Scientist: The target is the 3-hydroxyacyl-[acyl-carrier-protein] dehydratase FabZ from a Deltaproteobacteria bacterium: MSSAALRGAVNRFPRLPHGAPFLLLDQVLEIEERRGAFLKLVSAADPCVGRDGLLPAAFVLEALAQAGGALVAAQHGKLPATGYLAAVDEFRVHGEVRVGDALRVEVEVVRVFASAVLLRGRALVDGTLRAEGRFTLALPR

The starting design is a 73-residue minibinder: GVRVEIDPDPEFPRIELTVTRDGRVFTATLNWDVAQNIAKITPAEPVPNSTELMLRLLQILHREFPRFRHPPQ

In silico complex, binder last:
Amino acid sequence: MSSAALRGAVNRFPRLPHGAPFLLLDQVLEIEERRGAFLKLVSAADPCVGRDGLLPAAFVLEALAQAGGALVAAQHGKLPATGYLAAVDEFRVHGEVRVGDALRVEVEVVRVFASAVLLRGRALVDGTLRAEGRFTLALPR
Amino acid sequence: GVRVEIDPDPEFPRIELTVTRDGRVFTATLNWDVAQNIAKITPAEPVPNSTELMLRLLQILHREFPRFRHPPQ
């Protein structure tokens, strides 16, 4: 999936009204049938980064959701409609994400339903797990 | 209108967010298992703005409960 295709797929998911950028992910690393990996470079210029140099956990979850949307879009060739987070079954923080980190965002399809996809995701820096989640994306037709 | 209700139970805090907009009420709940450091977020109905509700709930958890950011161990 090219950078332009990634931007198009991710931009079809709703953004937070309070300032989340349209696209948090910088690059596709891997796309497989049920798994994908993406890169987010955390920079001081990132509007989601606080003055303390931290990327808040909410934006880590948003990155996981965007990665999930991109993985699903790659399998269909196009998204039928805007997708959104329908549920978060588990979200766990193991450490902080800071300016300067190269965040690896991994997602895997756990189960596909008629209008939703259950996903598992992990966010890592240098191989160390910083957050993980299990969440459902609703895909209205 | 935005309403936030917090049950600060030391083991299982609960945060409920209610947003009223254009005559509609949207509610989502975050439950946090402090010992396992697991957050679960459930909207009352999964609707297009539920992403906003869920991310706002995590921001509230992050801001109001420092232990979520810095889990023991």

Where do they meet?

Colleague: The binder's fourth strand pairs with a target strand through backbone hydrogen bonds to V88 and F91. Its helix lies against target A58, L61, E62 and L85, and its loops reach target Y84 and E96. Every structure and binding outcome here is computed, not measured in an experiment.

Scientist: Take the best design so far as the parent sequence each time. What about K to W at position 40 with T to L at position 51?

Colleague: Binder K40, in the fourth strand, rests against target D89. T51, in the binder helix, touches target L85 and hydrogen-bonds to its backbone. This design scores far below the parent sequence. It has no reliable placement on the target, so contacts cannot explain the drop, and either mutation could be responsible.

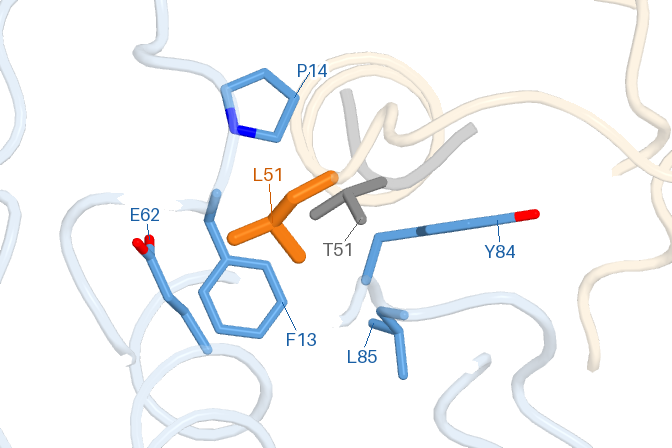
T to L at position 51, with the old side chain gray, the new one orange, and target residues including E62 and L85 blue. Only one of the repeated predictions is pictured each time, with dashes for its possible hydrogen bonds; the discussion ignores those that don't recur across predictions.

Scientist: And I to K at position 41?

Colleague: Binder I41 pairs backbone to backbone with target V88 and also lies against it. Predicted binding is greatly reduced, and the binder's position becomes uncertain. Lysine probably brings a charge into a hydrophobic part of the interface, where shedding water is costly.

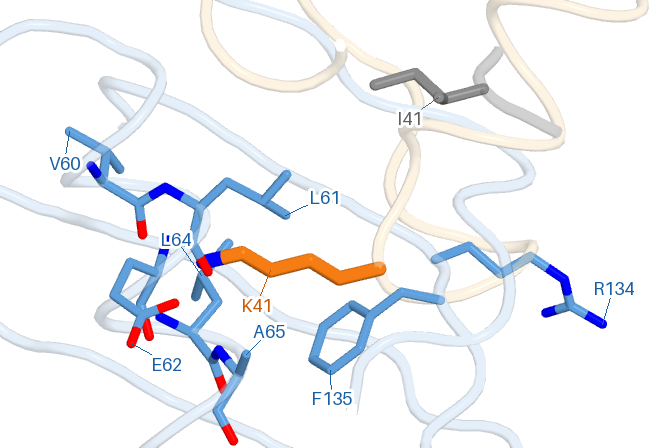
I to K at position 41, laid onto the parent's pose near target L61, L64 and F135.

Scientist: What does P to L at position 48 do?

Colleague: This binder loop proline leans on target Y84. The design is inferior by the score. Leucine finds no lasting contact, and binder P46 loses both its backbone hydrogen bond to target Y84 and its contact with A86. Proline's rigid ring may hold the whole loop in shape.

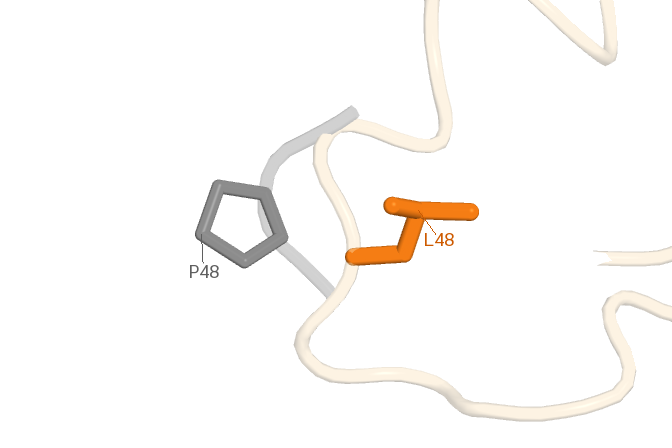
P to L at position 48, with the old binder laid onto the new pose.

Scientist: How about Q to W at position 36?

Colleague: Binder Q36, in the loop before the fourth strand, hydrogen-bonds through its backbone to target R92. The calculation strongly disfavors the mutation and yields no dependable arrangement of the complex. The bulky ring may be hard to accommodate in this loop, though no contacts confirm that.

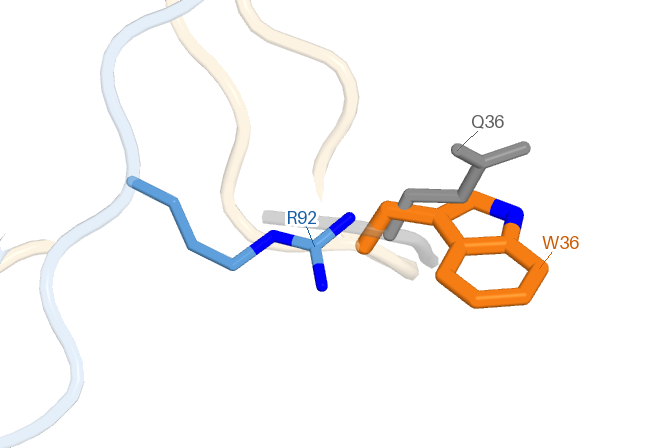
Q to W at position 36, beside target R92.

Scientist: Suppose the mutation is K to R at position 40.

Colleague: The binder's lysine sits against target D89. Predicted binding is essentially unchanged, so lysine stays. Arginine touches the same aspartate, and either long, positive side chain seems to suit this acidic neighbor.

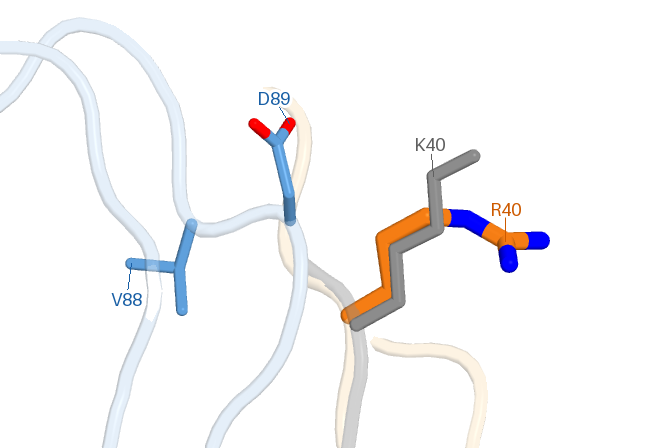
K to R at position 40, near target V88 and D89.

Scientist: What happens with M to I at position 54?

Colleague: M54, in the binder helix, covers target L85, A86 and A87. This design scores far above the parent sequence and takes its place. Isoleucine retains target L85 and A87 and trades A86 for V88. Its branched, less flexible side chain probably fits more snugly beside the paired strands.

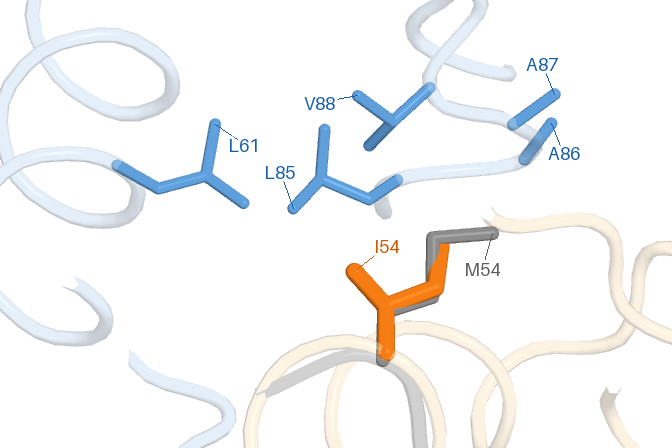
M to I at position 54, among target L61, L85, A86, A87 and V88.

Scientist: On that background, what about Q to T at position 36 with H to R at position 70?

Colleague: Binder Q36 has its backbone bond to target R92, while binder H70, in the loop after the helix, only grazes target E96 in this parent. Predicted binding is improved, and both mutations carry forward. Threonine preserves the backbone bond, and arginine settles against target E96. Charge attraction is a plausible reason, but neither mutation appears alone, so the credit cannot be divided.

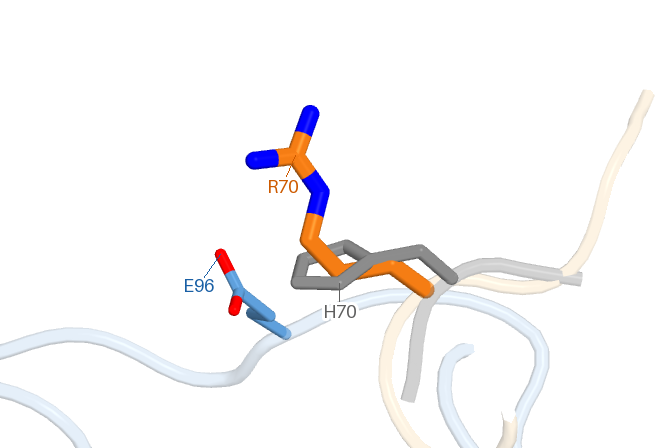
H to R at position 70, beside target E96.

Scientist: And F to Y at position 68?

Colleague: Binder F68, a loop residue, lies against target F91 and V93. The design scores about level with the parent sequence, and phenylalanine stays. Tyrosine still touches target V93 but meets F91 through a hydrogen bond to its backbone. That bond may only repay the cost of burying a hydroxyl.

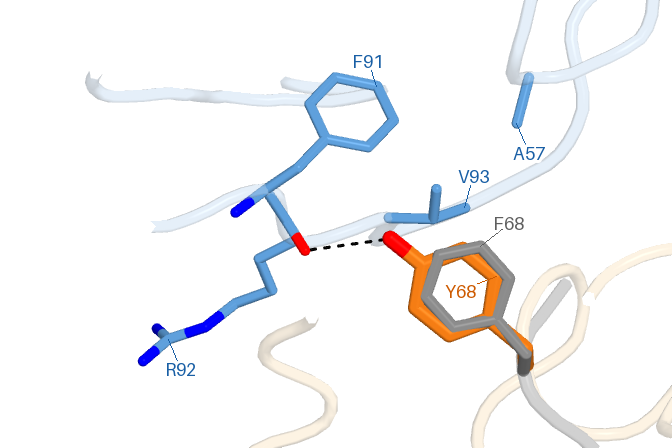
F to Y at position 68, near target A57, F91, R92 and V93.

Scientist: What comes of A to F at position 39?

Colleague: Binder A39 is part of the strand pairing, bonded backbone to backbone with target F91. The design is far inferior by the score. The bond survives and the new ring touches target F91, but binder F68 loses its own contact there. The ring seems to compete for space that the binder already fills.

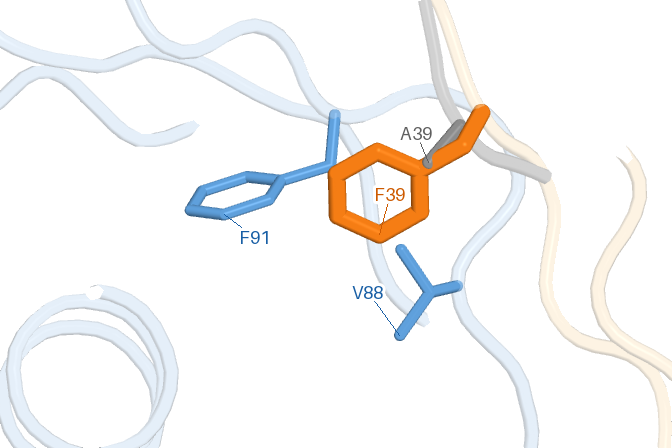
A to F at position 39, near target V88 and F91.

Scientist: How does T to M at position 51 fare?

Colleague: The binder's threonine contacts target L85 and hydrogen-bonds to its backbone. Predicted binding is sharply reduced. Methionine reaches target E62 and L85 without that bond. Binder P43 gains contact with target A87, but binder P46 and L58 lose target A86 and A57, respectively. Losing the hydroxyl and adding length probably shift how the binder sits.

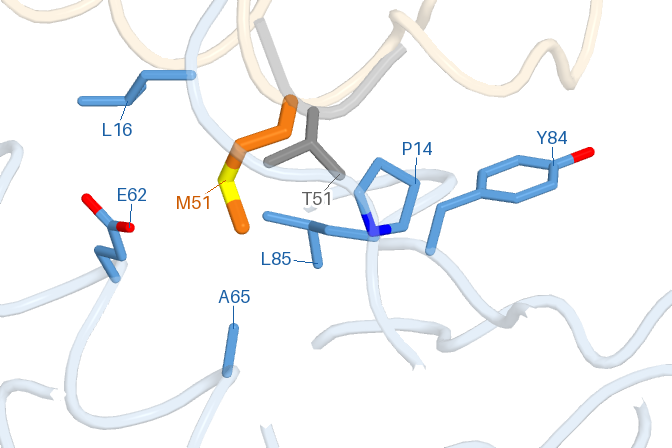
T to M at position 51, near target L16, E62 and L85.

Scientist: What about R to K at position 56?

Colleague: R56, in the binder helix, touches target P17. The calculation has no real preference, so arginine remains. Lysine makes no persistent contact with the target, which suggests that the contact with P17 contributes little.

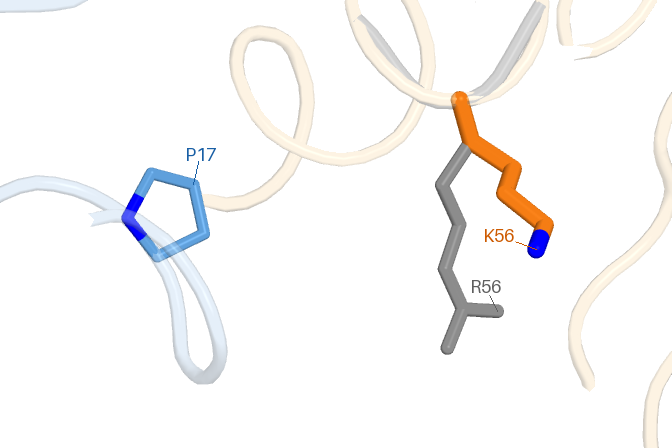
R to K at position 56, near target P17.

Scientist: Consider T to L at position 51 with H to V at position 62.

Colleague: Binder T51 bonds to the backbone of target L85, and binder H62, farther along the helix, meets target P56. The pair scores far below the parent sequence. Leucine touches target L85 without the bond, valine just brushes target A57, and binder P46 loses target A86. The pattern resembles methionine at 51, pointing to the missing hydroxyl, although valine may also contribute.

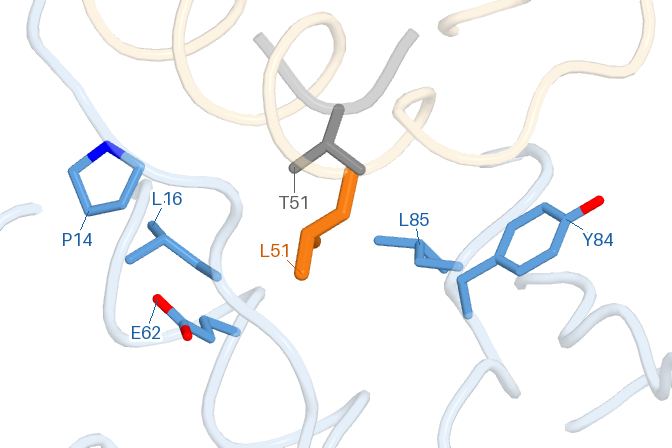
T to L at position 51, near target L16, E62, Y84 and L85.

Scientist: And F to D at position 68?

Colleague: The binder's ring covers target F91 and V93. Aspartate is strongly disfavored by the calculation. It holds no stable contact, and binder L58, R70 and P71 come away from target A57, E96 and H94, respectively, although binder N37 gains target R92. A short, charged group probably cannot anchor this loop on a hydrophobic patch as phenylalanine or tyrosine can.

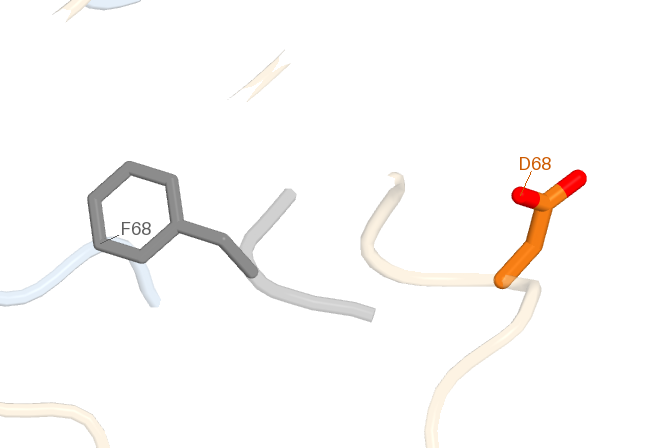
F to D at position 68, with the old binder laid onto the new pose.

Scientist: What does A to N at position 39 give?

Colleague: The binder's alanine pairs with the backbone of target F91. Predicted binding is greatly reduced, and no trustworthy picture of the complex emerges. Since both polar asparagine and hydrophobic phenylalanine fare poorly here, limited room is the likelier shared cause.

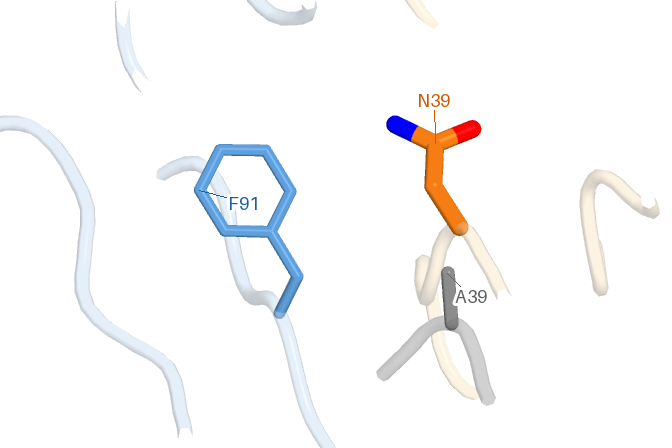
A to N at position 39, beside target F91.

Scientist: How about A to R at position 39 with R to F at position 56?

Colleague: Binder A39 bonds to target F91, and binder R56 touches target P17. This design is far inferior by the score, with no clear placement on the target. Crowding at 39 would fit the other substitutions there, but the effect of phenylalanine at 56 cannot be separated out.

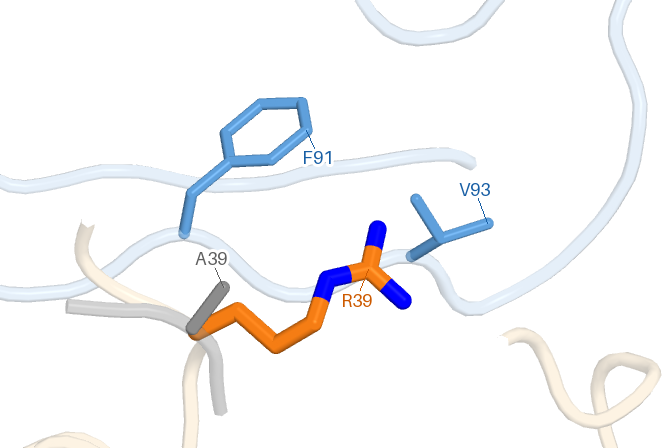
A to R at position 39, laid onto the parent's pose near target F91 and V93.

Scientist: What happens with H to E at position 62?

Colleague: The binder's histidine rests on target P56. The design is superior by the score and becomes the parent sequence. Glutamate keeps that contact, adds target A57 and hydrogen-bonds to its backbone. Binder R69 also gains a salt bridge to target D52, while binder L58 and Q59 lose target A57 and A58, respectively. Target A57 lies at the start of a helix, where free backbone NH groups suit a carboxylate, which may explain the gain.

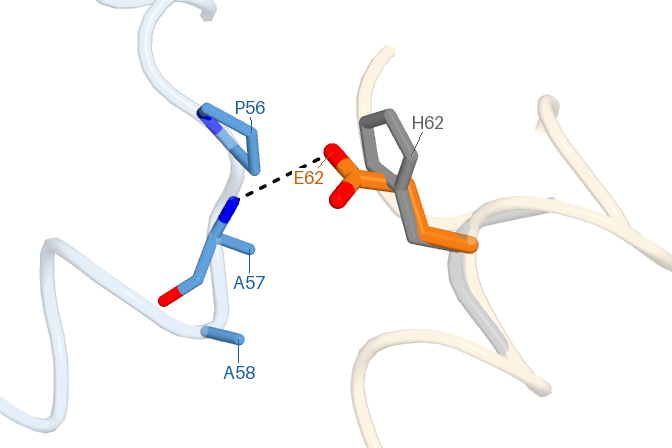
H to E at position 62, near target P56, A57 and A58.

Scientist: And P to Y at position 46 with T to L at position 51?

Colleague: Binder P46, in a loop, touches target A86 and bonds through its backbone to target Y84. Binder T51 bonds to the backbone of target L85. The calculation strongly disfavors the pair. Tyrosine has no consistent contact, and leucine meets target G83 and L85 without a hydrogen bond. Both losses could matter, in unknown proportion.

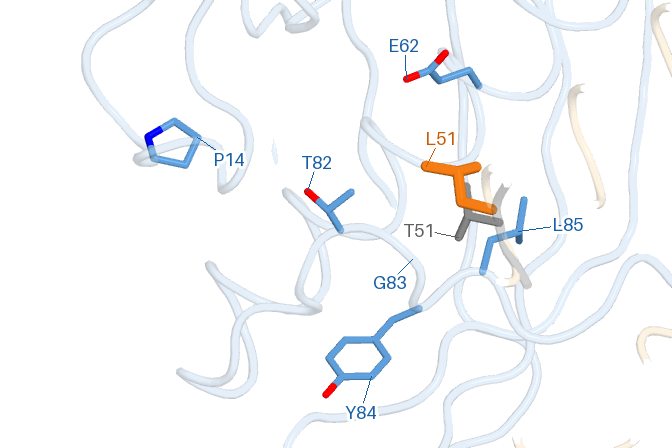
T to L at position 51, near target G83, Y84 and L85.

Scientist: What about W to Y at position 32?

Colleague: Binder W32, in the third strand, has no regular contact with the target. Predicted binding is about unchanged, and tryptophan stays. Tyrosine also stays clear of the target, and presumably fills a similar aromatic role in the fold.

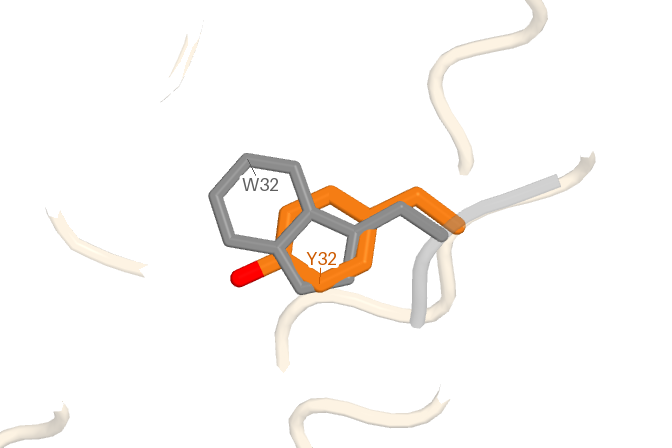
W to Y at position 32 of the binder.

Scientist: Which design ranks highest overall?

Colleague: The one combining Q to T at position 36, M to I at position 54, H to E at position 62 and H to R at position 70: GVRVEIDPDPEFPRIELTVTRDGRVFTATLNWDVATNIAKITPAEPVPNSTELILRLLQILEREFPRFRRPPQ

It scores far above the starting design, and its interface is predicted with confidence.

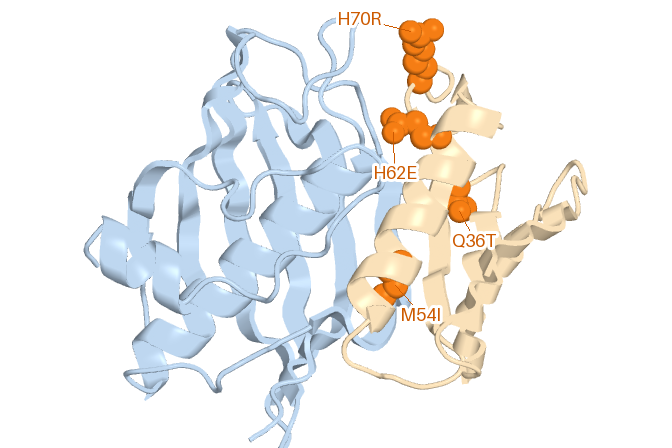
The final complex, with the target pale blue, the binder pale orange and side chains that differ from the start as orange spheres.

Scientist: So what does this target want from a binder?

Colleague: The predictions favor a strand paired with target V88 and F91, with small alanine at binder position 39 and hydrophobic isoleucine at 41. Lysine or arginine serves at 40, opposite target D89. In the binder helix, they favor branched isoleucine at 54, flanked by side chains that hydrogen-bond to the target's backbone: threonine at 51 for L85, and glutamate at 62 for A57.

In the binder loops, they favor proline at 48 against target Y84 and an aromatic ring at 68 by target F91 and V93. The top design also has threonine at 36 and arginine at 70, supported only as a pair, and its R69 and R70 form salt bridges with the acidic patch of target D52 and E96.

The predictions argue against larger residues at binder position 39, lysine at 41, aspartate at 68, tryptophan at 36, leucine at 48, and trading the hydroxyl at 51 for a longer hydrophobic side chain.